# Reshaping a minibinder against cytidine deaminase

A phenylalanine stood out at this site on cytidine deaminase from Nitrososphaeria, contacted by two helices of a 77-residue minibinder. Every complex described here was modeled, and every binding outcome was a prediction rather than a measurement.

Target sequence: MNLLIEAASRSLEKAYNPYSGLSVGCALKTSSGKIYDGVNIENSVFGLTMCAERVAVFKAVSEGNVDIEQIALVASTGKPVYPCGACRQVLFEFNPNTKIHLSNGKTLVLMEILPFAFSRDALS

Starting binder: GIQDLIDALRKKANKGDYVNYTLPGAEIMDYFRVNGPSKKEVEKALKALKDLQEEYGPDSETERHIFIAEKMLEKLN

Here is the predicted structure of the unmutated complex.
């Protein structure tokens, strides 16, 4: 049993999803052992919607914890979902080797699903 | 137009620029919010989004855009 999947699942009811009806939950673990959850927060301007993954990352970073190690991601459909593309880039900023646990028991490494990531070196 | 946004979505996806194609998906949904959805346009967008998920697997944002588009179709009768 993956405890991050359980934490992500427990977070689902907190999602703000009036436009899609879809809830996504994320639980993030730092290498120092801290856990942060996040849920999707929809907006009537759809481009302003905040994904569960980003909410979890921003909670951790705003507390000074940038050592992101793993995330778990679950959807209210019960089917596994990958992180959205924007969130893959957000995670890459902090750890290209982030482990991503899906609800079907599969674990991916971020770099395996983000072939054209931008790094700090690419911005010069 | 809506076709330009769909074309941009597909073009970025074909290049393997996964990060950027999620943004055009949100732009498609905002187009419908600003301009009002038509059945024909929503059907085009929905097909494009489902095709991407078939090719690349489901992701949290594309899945959400599909759910929104399906709700729009229901309201359009």
């Amino acid at each position: 049993m993956n405890l991050l999947i359980e934490a992500a699942s427990r977070s689902l009811e907190k999602a703000y999803n009036p436009y899609s009806g879809l809830s996504v939950g994320c639980a993030l673990k730092t290498s120092s052992g801290k856990i942060y959850d996040g849920v999707n927060i929809e907006n009537s301007v759809f481009g302003l919607t905040m994904c569960a993954e980003r909410v979890a990352v921003f909670k951790a970073v705003s507390e000074g914890n940038v050592d992101i190690e793993q995330i778990a991601l679950v959807a209210s459909t019960g089917k596994p979902v990958y992180p959205c593309g924007a969130c893959r880039q957000v995670l890459f900023e902090f750890n290209p080797n982030t482990k991503i646990h899906l609800s079907n028991g599969k674990t991916l490494v971020l770099m395996e699903i983000l072939p054209f990531a931008f790094s700090r070196d690419a911005l010069s | 137009g809506i076709q330009d946004l769909i074309d941009a979505l597909r073009k970025k996806a074909n290049k393997g620029d996964y990060v950027n194609y999620t943004l055009p998906g949100a732009e498609i949904m905002d187009y419908f919010r600003v301009n009002g959805p038509s059945k024909k346009e929503v059907e085009k967008a929905l097909k494009a989004l489902k095709d991407l998920q078939e090719e690349y697997g489901p992701d949290s944002e594309t899945e959400r855009h599909i759910f929104i588009a399906e709700k729009m179709l229901e309201k359009l009768n």

Each variant made swaps in the best binder so far, called the reference, and was compared with it.

## Variant 1

The mutant carried lysine 15 to methionine, arginine 33 to glutamine, tyrosine 56 to arginine and proline 58 to arginine; predicted binding was roughly preserved. Binder Gln33 traded a hydrogen bond to target Ser44 for packing against that phenylalanine, Phe46. Binder Arg58 kept the backbone bond to target Tyr82 and added packing, perhaps offset by repulsion from target Lys79. The reference stayed.

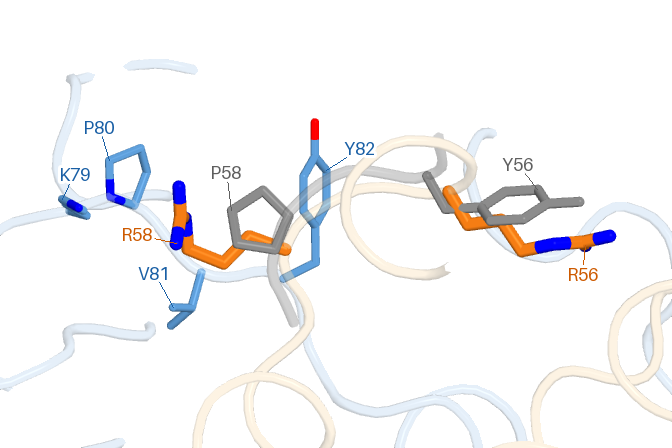
Proline 58 to arginine and tyrosine 56 to arginine near target Lys79 and Tyr82, with old side chains gray, new ones orange and target residues blue. Throughout, dashed lines are the polar contacts of just the one model drawn; the description keeps to bonds found in a majority of the models.

## Variant 2

Aspartate 30 to glutamate, glutamate 63 to arginine and isoleucine 68 to aspartate appeared highly detrimental to predicted binding. No reliable complex emerged. Binder Ile68 had rested against target Tyr19 and Phe46, aromatic surroundings that probably suited a carboxylate poorly.

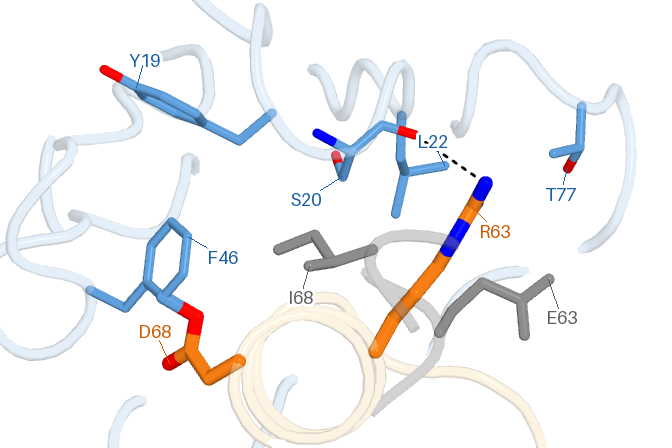
Glutamate 63 to arginine and isoleucine 68 to aspartate, with target Tyr19, Leu22 and Phe46.

## Variant 3

With tyrosine 18 to methionine, arginine 64 to lysine and lysine 71 to aspartate, the binder was expected to bind less avidly. Its placement was uncertain. Binder Arg64 had formed a salt bridge with target Glu42; lysine kept the charge but may have lacked the reach.

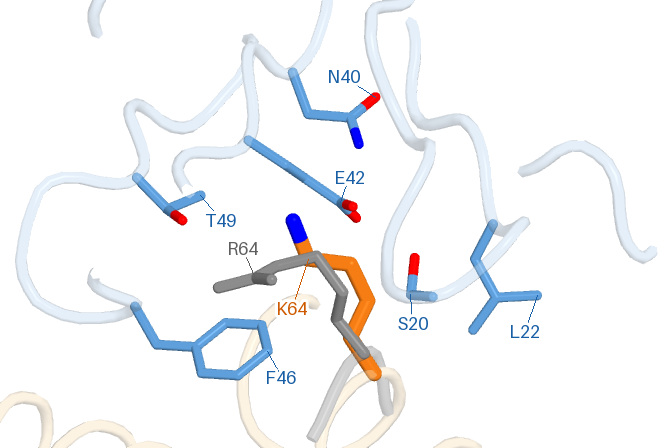
Arginine 64 to lysine beside target Glu42 and Thr49.

## Variant 4

The prediction for valine 19 to lysine, aspartate 30 to alanine and arginine 33 to glycine: strongly affinity-reducing. The binder found no convincing position. Its Asp30 and Arg33 had hydrogen-bonded to the target backbone at Ser44, Phe46 and Gly47, which alanine and glycine had no polar side chains to replace.

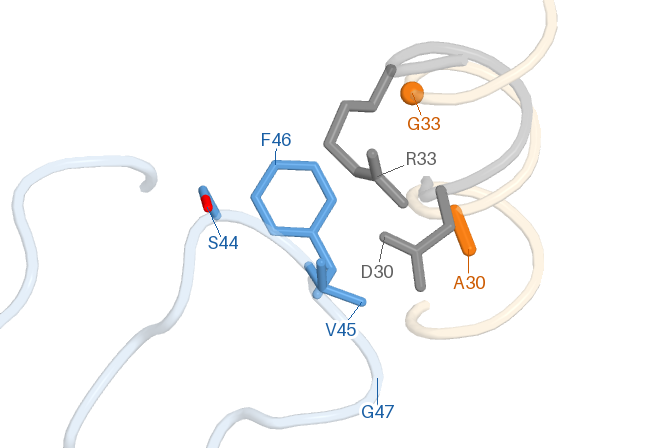
Aspartate 30 to alanine and arginine 33 to glycine, overlaid on the earlier pose beside target Ser44 through Gly47.

## Variant 5

Tyrosine 18 to proline, glutamate 41 to aspartate, proline 58 to alanine and glutamate 63 to isoleucine versus the reference: predicted stronger. Binder Ile63 touched target Val81 as well as Leu22, plausibly suiting that hydrophobic pair better than glutamate had. This may have outweighed losses that included the hydrogen bond to target Arg88 and the salt bridge to target Glu42. All four swaps were carried forward.

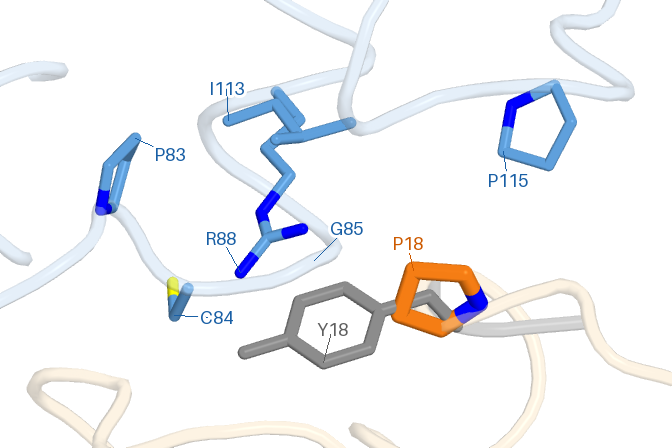
Tyrosine 18 to proline near target Gly85, Arg88 and Pro115.

## Variant 6

If tested, leucine 23 to phenylalanine, proline 24 to valine and serine 60 to threonine were expected to come out ahead of the reference. Binder Thr60 kept a hydroxyl and added a methyl, regaining hydrogen bonds to target Glu53 and the Cys84 backbone while reaching target Val81. The other two made no steady contact, though removing a helical proline might also have helped. This became the reference.

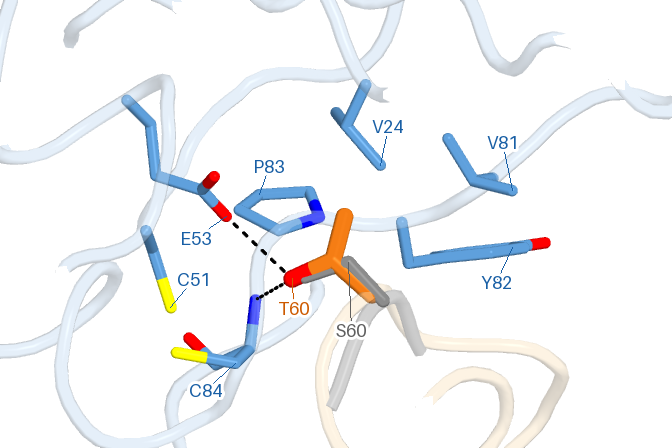
Serine 60 to threonine among target Val24, Glu53, Val81 and Cys84.

## Variant 7

The mutant carried lysine 11 to arginine, alanine 13 to methionine and glutamate 55 to lysine; predicted binding was enhanced. None steadily touched the target, and contacts elsewhere both came and went, leaving the gain unexplained. All three were kept.

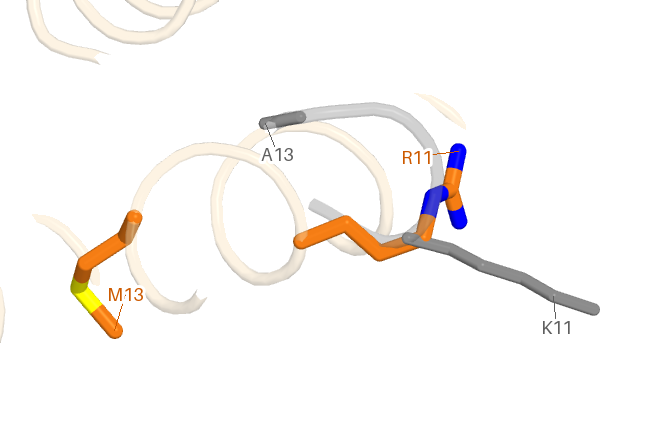
Lysine 11 to arginine and alanine 13 to methionine, with no target residue close enough to draw.

## Variant 8

Aspartate 30 to glutamate, threonine 60 to tyrosine and isoleucine 68 to leucine appeared severely detrimental to computed binding. The complex could not be modeled confidently. Binder Thr60 had fitted among target Val24, Glu53 and Val81, probably too tight a space for an aromatic ring.

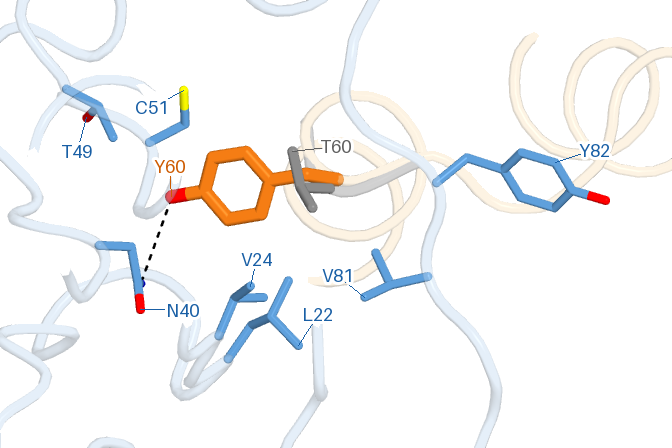
Threonine 60 to tyrosine near target Val24, Cys51 and Val81.

## Variant 9

With threonine 22 to isoleucine, alanine 26 to glutamine and arginine 64 to leucine, the binder was predicted to bind far less avidly. No dependable pose resulted. Leucine could not reproduce binder Arg64's salt bridge to target Glu42, present again in the reference, or its hydrogen bond to target Thr49. Binder Thr22, which had bonded to the target's Gly85 backbone, also lost its hydroxyl.

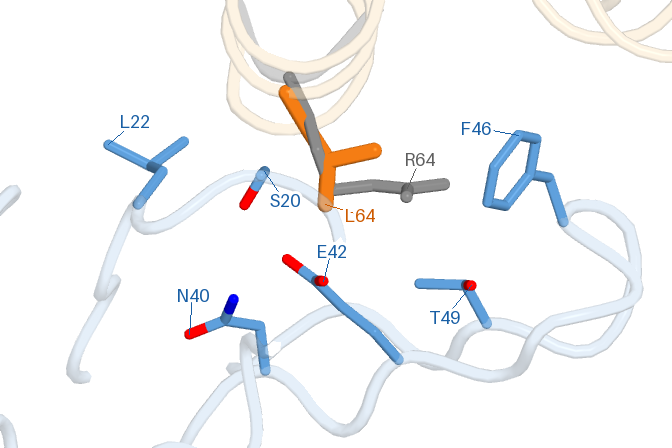
Arginine 64 to leucine beside target Glu42, Phe46 and Thr49.

## Variant 10

The prediction for aspartate 17 to glutamine, alanine 58 to isoleucine and glutamate 61 to valine: sharply affinity-reducing. Binder position 17 lost its packing against target Phe116, and the shorter residue at 61 retained target Cys84 but no longer reached Cys51. Branched valine may also have suited the helix poorly.

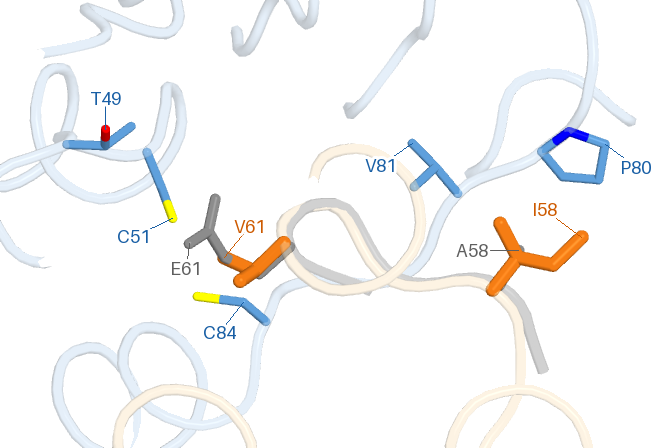
Alanine 58 to isoleucine and glutamate 61 to valine, with target Cys51, Val81 and Cys84.

## Variant 11

Proline 18 to tyrosine, aspartate 30 to glutamate, isoleucine 63 to tyrosine and isoleucine 68 to leucine versus the reference: predicted much weaker. The binding geometry was unresolved. The swaps at 30 and 68 recurred from variant 8, suggesting that even conservative changes around target Phe46 were costly, although neither was isolated.

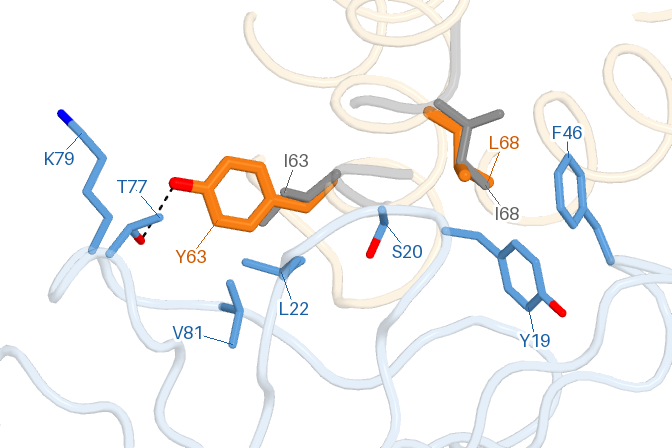
Isoleucine 68 to leucine and isoleucine 63 to tyrosine near target Leu22, Phe46 and Val81.

## Variant 12

If tested, proline 18 to glutamate, arginine 33 to asparagine, isoleucine 63 to phenylalanine and lysine 71 to tryptophan were expected to finish far behind the reference. Binder Phe63 reached additional target residues, Thr77 and Lys79. However, binder position 18 lost target Pro115, position 71 lost target Ser20, and binder Asp30 lost its hold on target Val45 and Phe46. The extra aromatic packing apparently could not compensate.

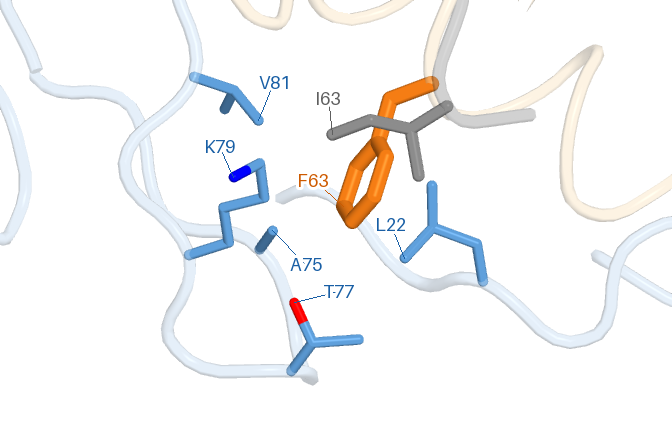
Isoleucine 63 to phenylalanine among target Leu22, Thr77, Lys79 and Val81.

## Variant 13

The mutant carried proline 18 to threonine, threonine 60 to methionine and lysine 71 to glutamine; predicted binding was greatly diminished. There was no trustworthy complex to inspect. Methionine was longer than binder Thr60 and had no hydroxyl for target Glu53, a likely mismatch in both size and chemistry.

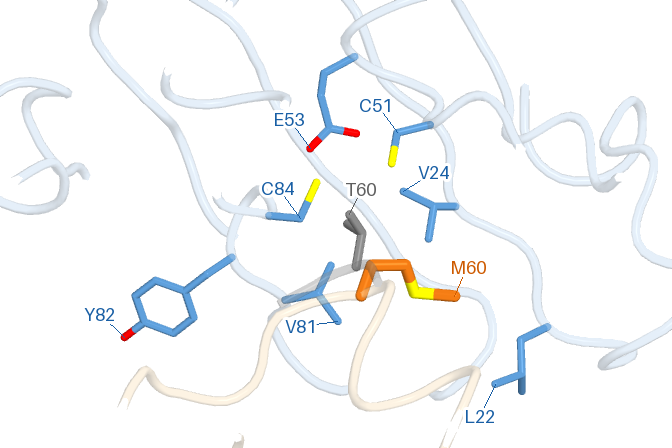
Threonine 60 to methionine near target Val24, Glu53 and Cys84.

## Variant 14

Alanine 26 to glutamine, aspartate 30 to serine, arginine 33 to phenylalanine and alanine 58 to leucine appeared detrimental to predicted binding. Binder Ser30 only grazed target Phe46 and Gly47, while binder Phe33 lay against target Ser44 and Phe46. Both positions gave up hydrogen bonds to the target backbone, and packing seemed an inadequate substitute.

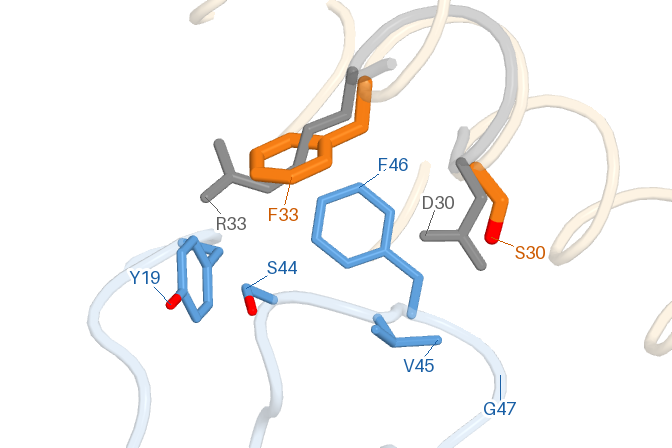
Aspartate 30 to serine and arginine 33 to phenylalanine beside target Ser44 through Gly47.

## Variant 15

With glycine 16 to tryptophan, alanine 58 to leucine, threonine 60 to lysine and isoleucine 63 to phenylalanine, the binder was expected to bind far less avidly. It could not be placed reliably. Lysine might in principle have paired with target Glu53, but like tyrosine and methionine, it was probably too large for the space threonine had filled.

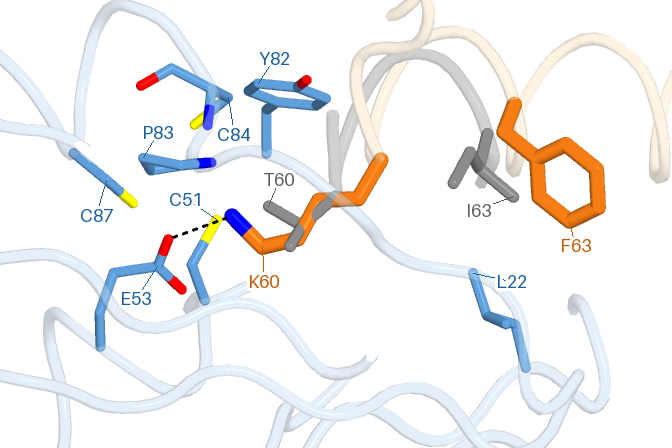
Threonine 60 to lysine and isoleucine 63 to phenylalanine, with target Leu22, Glu53 and Cys84.

## Variant 16

The prediction for lysine 12 to tyrosine, asparagine 14 to aspartate, glutamate 54 to aspartate and tyrosine 56 to histidine: affinity-enhancing. Binder His56 merely brushed target Tyr82, as tyrosine had, and the rest made no lasting contact. Binder Pro18 and Thr22 gained packing against target Arg88 and Gly85, respectively, so the benefit may have been indirect. These swaps joined the reference.

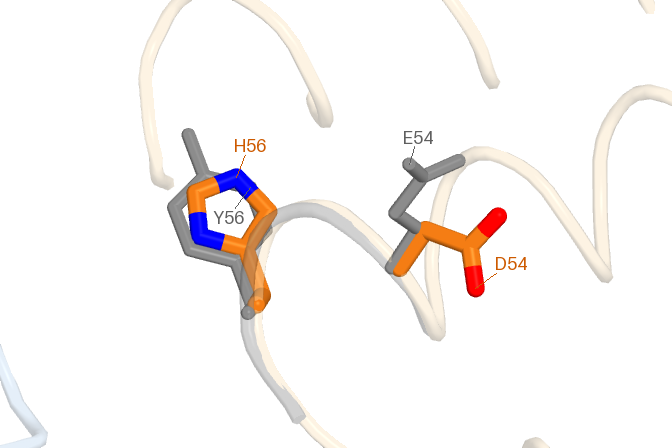
Tyrosine 56 to histidine and glutamate 54 to aspartate, with no target residue near enough to show.

## Variant 17

Valine 19 to isoleucine, aspartate 59 to asparagine and isoleucine 63 to aspartate versus the reference: predicted far weaker. Binder Ile19 gained contacts and binder Asn59 kept its partners, but binder Asp63 scarcely reached target Leu22 and Val81. Putting a charge against that hydrophobic pair was the likeliest cause.

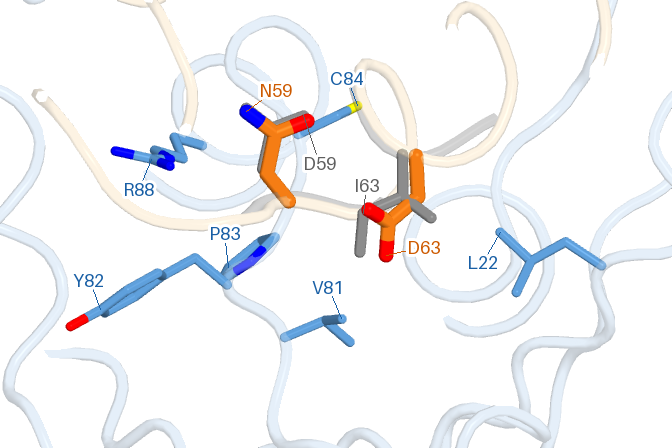
Aspartate 59 to asparagine and isoleucine 63 to aspartate near target Leu22, Val81 and Tyr82.

## What this target wants from a binder

The best design was variant 16, which also carried the swaps of variants 5, 6 and 7. Its modeled interface was confident, and its predicted binding was far better than the starting binder's.

Final binder: GIQDLIDALRRYMDKGDPVNYTFVGAEIMDYFRVNGPSKKDVEKALKALKDLQDKHGADTETIRHIFIAEKMLEKLN

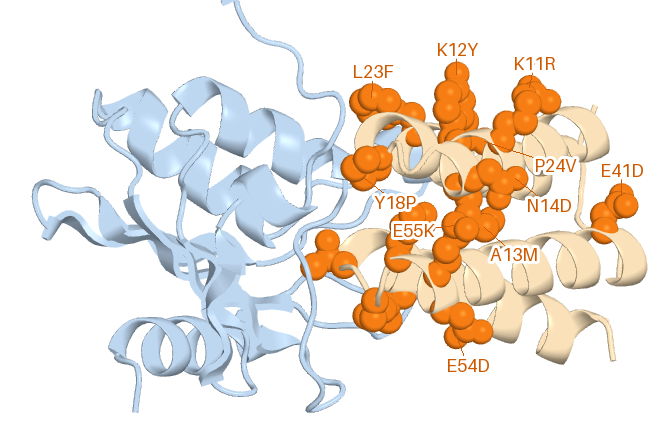
The final complex, with the target pale blue, the binder pale orange and side chains that differ from the start as orange spheres.

The predictions favored a binder helix presenting a small hydroxyl-bearing threonine at 60 to target Glu53, glutamate at 61 to target Cys51 and Cys84, hydrophobic isoleucine at 63 to target Leu22 and Val81, and arginine at 64 to target Glu42. Binder positions 58 and 60 also paired backbone to backbone with target Tyr82. Around target Phe46, the favored arrangement combined packing from binder Met29 and Ile68 with hydrogen bonds from binder Asp30 and Arg33 to the target backbone.

Because swaps always came in groups, each preference remained an inference. On that footing, the predictions argued against bulk at binder position 60, charge at 63 or 68, and replacing binder Asp30 or Arg64, even with a residue of the same charge.